The target is an arrestin-like N-terminal domain-containing protein from Thermoplasmata.

Target sequence: MGLFGAQKIVLNLERYDYKPGDTIKGTVTLQLKKPINARRLEVGLIGRKIQQQSGIRVGMSSSPYKSGYQKTTEYRTIYDFRIPLGVEQEYLAGLFPFKIKIPTTILQGEVLPEGGVAADVNVPKALGGVPSRIEWMIVARLDVPLKLDVSASQKIALS

Starting nanobody, numbered sequentially: QVQLQESGGGLVQAGGSLRLSCAASGSTSDIDAMGWYRQAPGKEREQVAGISSSGTKFYADSVKGRFTISRDNDTVYLQMNSLKPEDTAVYYCAAMFSYFSSADGNKTYWGQGTQVTVSS

A model of the two together, with the target as the first chain:
Amino acid sequence: MGLFGAQKIVLNLERYDYKPGDTIKGTVTLQLKKPINARRLEVGLIGRKIQQQSGIRVGMSSSPYKSGYQKTTEYRTIYDFRIPLGVEQEYLAGLFPFKIKIPTTILQGEVLPEGGVAADVNVPKALGGVPSRIEWMIVARLDVPLKLDVSASQKIALS
Amino acid sequence: QVQLQESGGGLVQAGGSLRLSCAASGSTSDIDAMGWYRQAPGKEREQVAGISSSGTKFYADSVKGRFTISRDNDTVYLQMNSLKPEDTAVYYCAAMFSYFSSADGNKTYWGQGTQVTVSS
Repeated sequence: MGLFGAQKIVLNLERYDYKPGDTIKGTVTLQLKKPINARRLEVGLIGRKIQQQSGIRVGMSSSPYKSGYQKTTEYRTIYDFRIPLGVEQEYLAGLFPFKIKIPTTILQGEVLPEGGVAADVNVPKALGGVPSRIEWMIVARLDVPLKLDVSASQKIALS
Repeated sequence: QVQLQESGGGLVQAGGSLRLSCAASGSTSDIDAMGWYRQAPGKEREQVAGISSSGTKFYADSVKGRFTISRDNDTVYLQMNSLKPEDTAVYYCAAMFSYFSSADGNKTYWGQGTQVTVSS
């Protein structure tokens, strides 16, 4: 388990490869150095579509390069389902178990999970889409007002 | 529904040891984690140790290296070594259930608590 900075939030999952319909089981562990007042502790299943687009960049007046063929990476959240593990309170430390059910239809692009955003998993190139892929991850987060959230994420395979 | 039966508290001198036990009965196959919380007078209840159904363990920094949590089927144990007066508190066993519906949230069942008093 690697560490970044003084505040610690850790995700542990039973496994990292899943199919539609599976249940993701795991824990969120907090080990903060100082208590933090947060609106909630939450964990979620996030699907993010990643596309690389090509285009001509119109230059800035202060830059020596004005034109050229460029590639940019775009990110779009296509699935976002979160559950609370704790309410507004002062957080310091603890182990919080969780379960997230993956909808059986999550890869079909037509499922709107309770509390989630619309899923849009693919647009075929023949229908005007660009090549893309979807990263799936579990994200744990302390929602801290007016400050950077304390968070952790773990990529998973969903196929 | 789950019932929790705690034992093992008491009075001990600083530097001593105690072992707490908590037996869960009822609908125990769905317990996602068990653990120990403590509450001293004038303080908020804190989780001191926990163990998930997959064996992941947690210890609060204040007890790390001195306390050991273990599980045997539906009984969870807390071995408390090198006890300090600051460990004096009511200790509560907890059984935690997680639900994947946002409407239900997590559910925690509590024992009645057992007093641990560490004298200097």

All structures and changes in binding described here were predicted by computation, and none was measured.

The first round replaced three binder residues, D32→I, M96→T and N106→Q, and was predicted to be very damaging. In CDR1, I32 lay against target P97, F98 and K99 but lacked aspartate's salt bridge to K99, one possible cost. In CDR3, T96 still touched target P97, while Q106 kept the hydrogen bond to its backbone and also reached target L85.

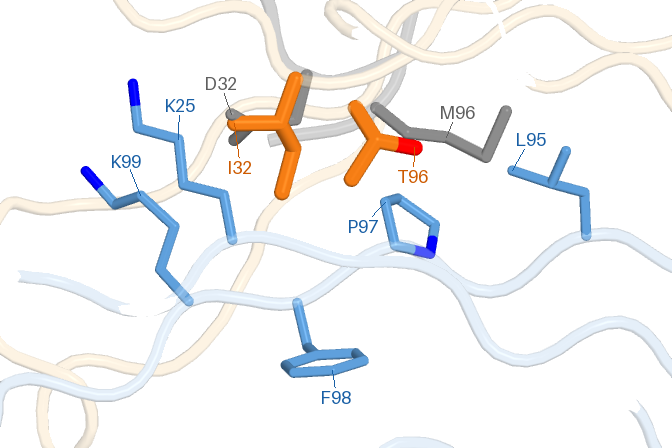
D32→I and M96→T near target P97, F98 and K99, with old side chains gray, new ones orange and target residues blue. Only one of the repeated predictions is pictured each time, with dashes for its possible hydrogen bonds; the text counts only contacts that most of the models share.

F58→L with F100→Y gave a poorer predicted binder. The F58 ring in CDR2 had covered target T29, Q31, A93, G94 and L95, and the smaller leucine missed Q31 and A93. In CDR3, Y100 exchanged target I100 for T23. Either replacement could have been responsible.

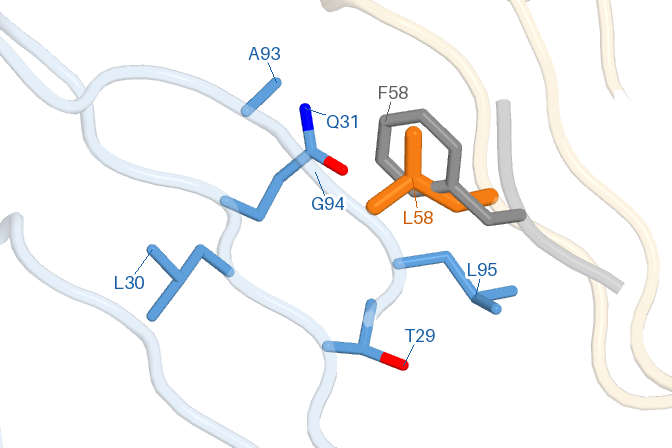
F58→L beside target T29, Q31 and A93 to L95.

For D32→N with F100→Y, the predicted effect was strongly negative. This time Y100 retained phenylalanine's contacts and added a hydrogen bond to target T23. That cast suspicion on N32, which resembled aspartate in shape but had no charge to pair with target K99.

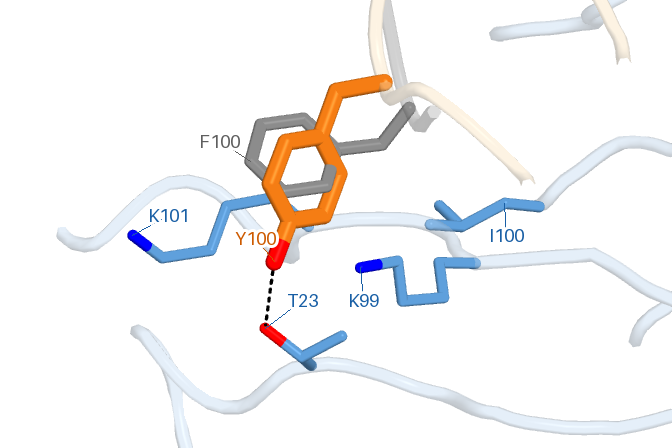
F100→Y among target T23, K99, I100 and K101.

Next, D32→S and Y59→L were predicted to be tolerated, with little change, so the starting nanobody remained the working design. Binder position 59 bonded to target Q31 through its backbone, which leucine also did. S32 stayed against target P97 without the salt bridge, so that bridge was not indispensable. The contacts did not explain why this pair escaped a penalty.

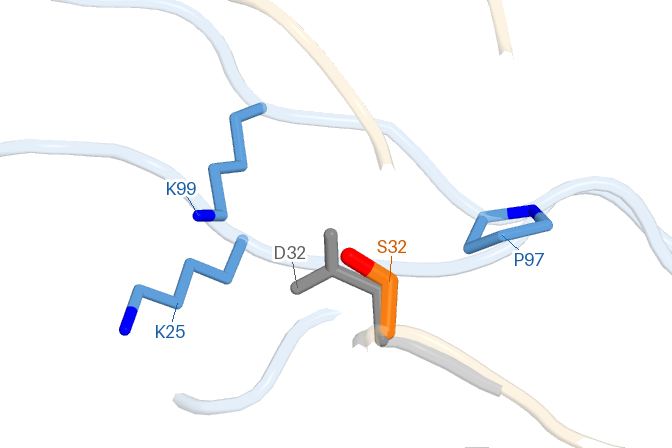
D32→S near target K25, P97 and K99.

D30→E and D32→T made a much poorer predicted binder. T32 touched target P97 and K99, while the salt bridge to K99 passed to binder position 30, previously without a steady contact. Relocating the charge pair apparently did not reproduce the original arrangement.

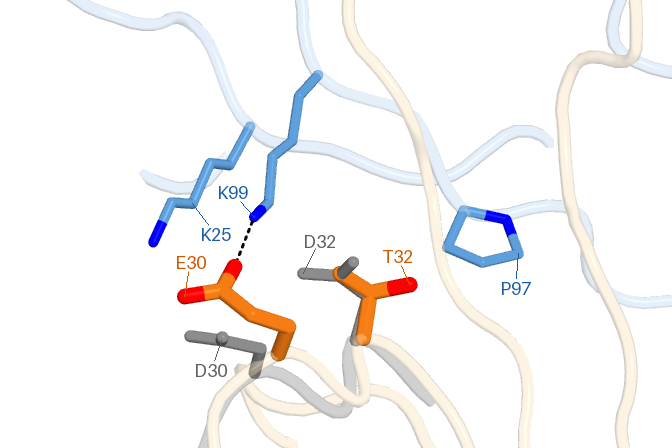
D30→E and D32→T with target K25, P97 and K99.

The sixth round, T56→L with F100→V, was predicted to be advantageous and became the working design. In CDR2, T56 had touched only target N12, whereas leucine also reached T27 and L95. V100 held on to target K99 but withdrew from I100 and K101. Elsewhere, target Q31 gained a backbone hydrogen bond from binder D61 and lost touch with F58, and binder S102 met target F81. Extra hydrophobic cover over L95 plausibly helped, though neither replacement was tested alone.

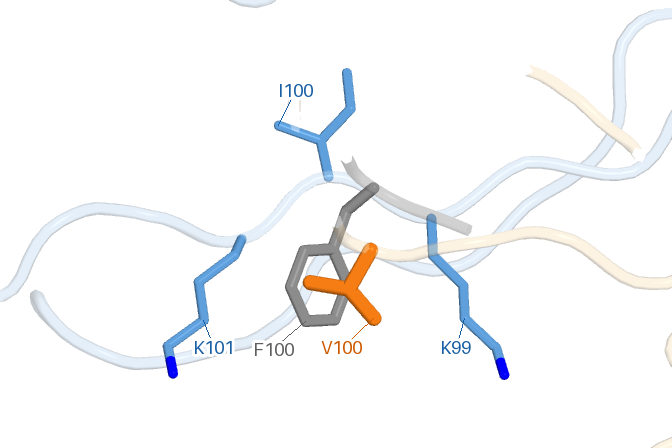
F100→V beside target K99, I100 and K101.

The predicted effect of S52→N with F58→N was sharply negative, and the variant could not be placed reliably on the target. S52 had only grazed target T27 and L95, but F58 had lain across T29 and A93 to L95. A small polar amide was probably a poor substitute for that ring.

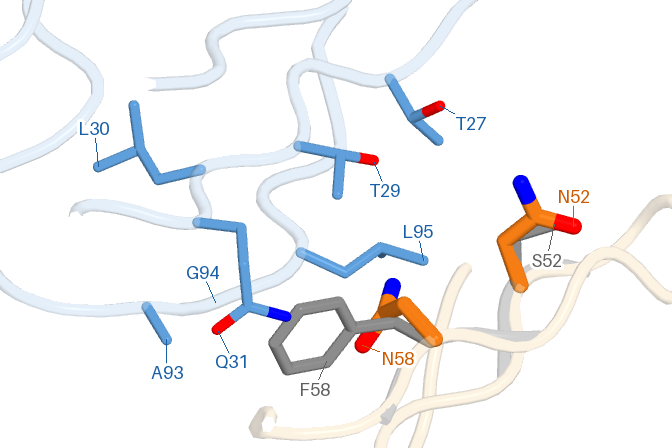
S52→N and F58→N laid onto the earlier design's pose, near target T27, T29 and L95.

D32→K and N106→W were predicted to be severely damaging, again leaving the binding geometry uncertain. Lysine put a positive charge where aspartate had paired with target K99, suggesting repulsion. Tryptophan may also have been too bulky where asparagine had bonded to the backbone of target P97.

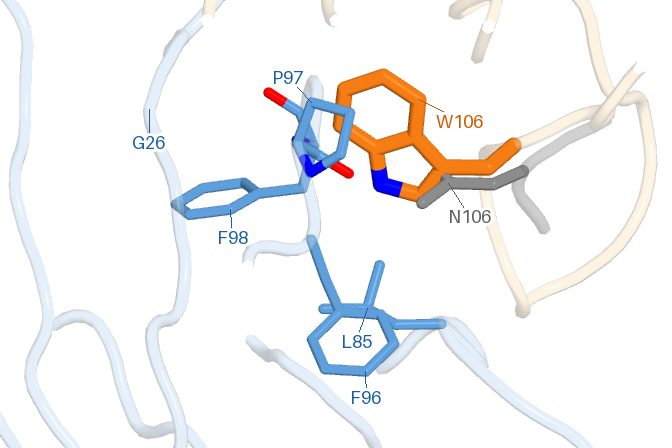
N106→W laid onto the earlier design's pose, near target L85, F96 and P97.

S98→N with V100→F produced a far poorer predicted binder, with no dependable model of the complex. In CDR3, S98 had sat close enough to hydrogen-bond to the backbone of target P97 and F98. Since the starting nanobody had accommodated F100, crowding by the larger N98 seemed the likelier cause.

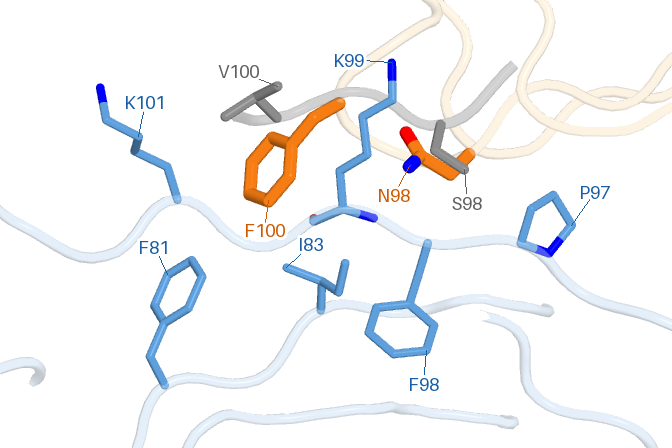
S98→N and V100→F near target P97, F98, K99 and K101.

With F58→R and V100→P, the predicted effect was heavily negative, and no trustworthy placement emerged. Arginine brought charge to the largely nonpolar patch around target G94 and L95. Proline may have distorted CDR3 where valine had rested on target K99.

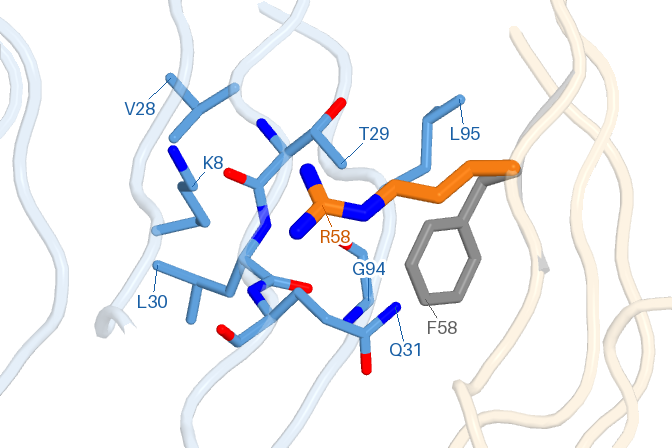
F58→R laid onto the earlier design's pose, near target T29, Q31 and L95.

The following round, S98→A with A103→P, yielded a better predicted binder, and both replacements were carried forward. Alanine gave up serine's hydrogen bonds but fitted against target P97 and F98, suggesting that small size mattered more than the hydroxyl. P103, like the alanine before it, only brushed target P84 and may have stiffened the loop. Binder S101 also took over from S102 against target F81 and bonded to the backbone of target K101.

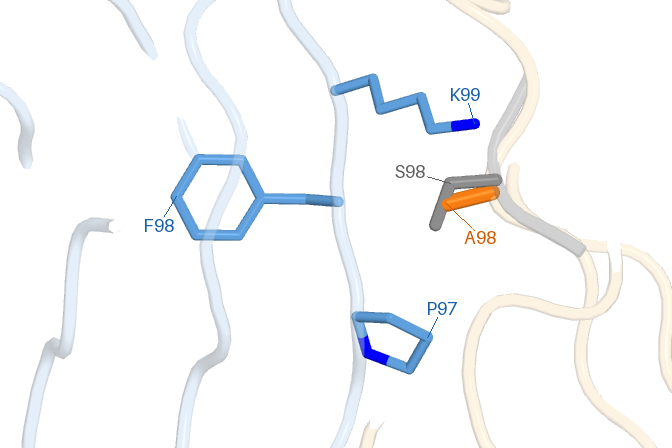
S98→A against target P97, F98 and K99.

S52→K and Y59→F were predicted to be highly damaging, and the complex could not be modelled with confidence. Phenylalanine should still have allowed the backbone bond to target Q31. More probably, a long charged lysine did not fit where serine had sat beside target T27 and L95.

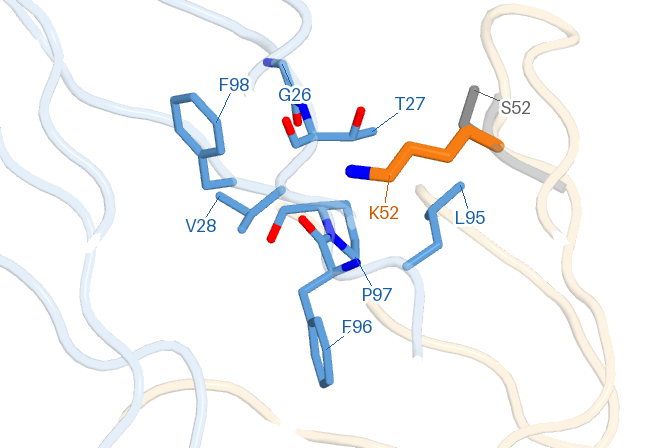
S52→K laid onto the earlier design's pose, near target T27, L95 and P97.

S102→N with G105→P had a negative predicted effect. N102 made firmer contact with target I83, while P105, like glycine, hardly reached target P84. However, target K101 lost a contact with binder V100 and its hydrogen bond from S101, hinting that CDR3 had shifted.

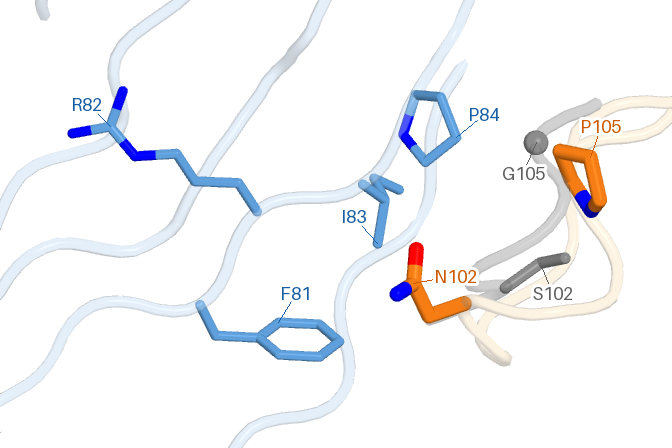
S102→N and G105→P alongside target F81 to P84.

Y99→L, D104→L and N106→L together were predicted to be advantageous and entered the working design. D104 had scarcely met target P84, but L104 covered P84, L85 and G86. L106 traded the hydrogen bond to target P97 for nonpolar contact with L85, F96 and P97, while L99 stayed peripheral. Binder G105 gained a backbone-to-backbone hydrogen bond with target P84, and binder S101 lost its contacts. Burying this hydrophobic surface probably outweighed the losses.

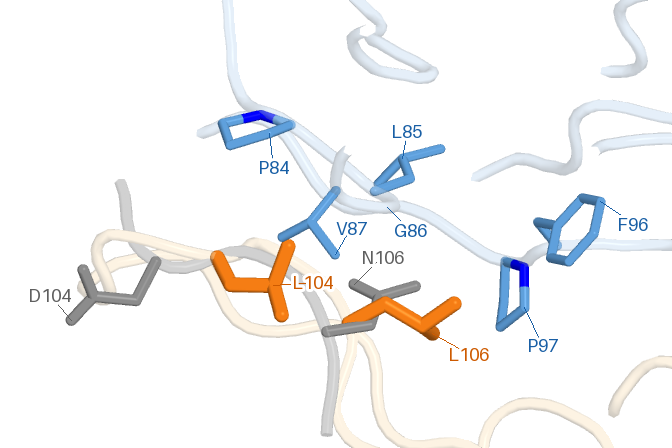
D104→L and N106→L near target P84 to V87, F96 and P97.

D32→R with S102→T was a much poorer predicted binder, lacking any convincing bound arrangement. S102 had only skimmed target I83, so the simpler explanation was that arginine turned the attraction to target K99 into repulsion.

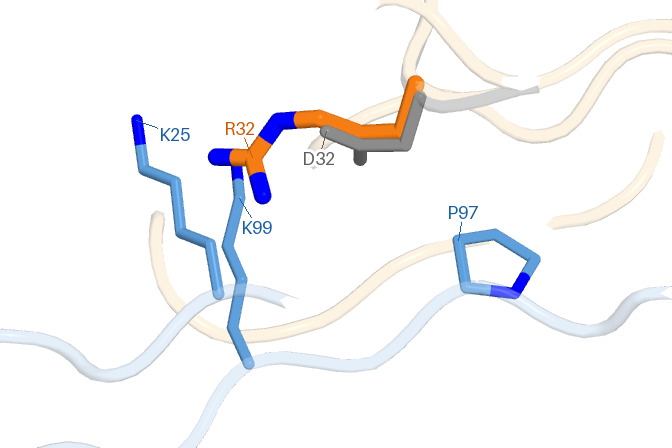
D32→R laid onto the earlier design's pose, near target K25, P97 and K99.

For L56→A and G105→L, the predicted effect was strongly negative. A56 still touched target N12 but fell short of L95. L105 lay on target P84, L85 and G86 without glycine's backbone hydrogen bond, and binder L104 lost P84 and L85, as though the neighboring leucines competed for one surface. Binder S101 regained contacts, but D61 lost its backbone bond to target Q31.

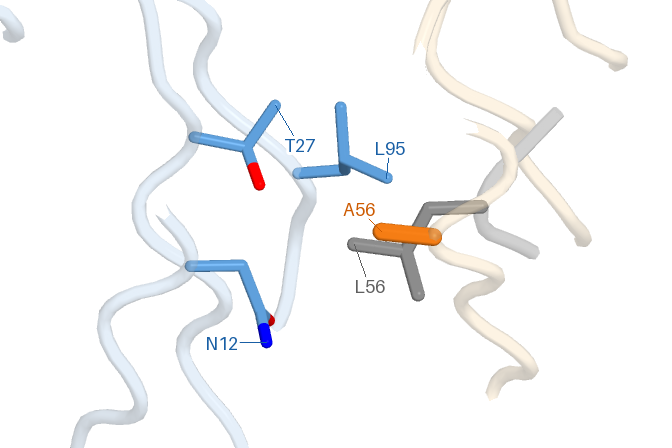
L56→A beside target N12, T27 and L95.

The best design came from the fourteenth round and was a far better predicted binder than the start. It carried T56→L, S98→A, Y99→L, F100→V, A103→P, D104→L and N106→L.

Final sequence: QVQLQESGGGLVQAGGSLRLSCAASGSTSDIDAMGWYRQAPGKEREQVAGISSSGLKFYADSVKGRFTISRDNDTVYLQMNSLKPEDTAVYYCAAMFALVSSPLGLKTYWGQGTQVTVSS

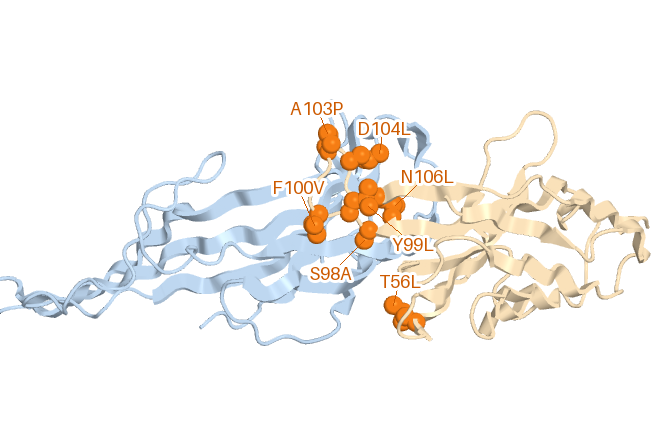
The whole final complex, with the target pale blue, the binder pale orange and side chains that differ from the start as orange spheres.

Overall, the predictions favored nonpolar side chains fitted to the target's exposed strands, although replacements always came in groups and individual roles remained inferences. In CDR2, that meant leucine at 56 reaching target L95 and phenylalanine at 58 spanning target T29, Q31 and A93 to L95. In CDR3, it meant a small residue at 98, leucines at 104 and 106 over target P84 to G86, F96 and P97, and glycine between them bonding to P84. The favored design also kept its polar anchors: binder D32 paired with target K99, binder Y59 and D61 bonded to target Q31, and binder Q47 bonded to the backbone of target L95.

The predictions disfavored designs with positive charge at binder position 32, where only serine appeared in a tolerated alternative to aspartate. They also went against designs that enlarged 52 or 98, shortened 56 to alanine, removed the ring at 58 or replaced the glycine at 105.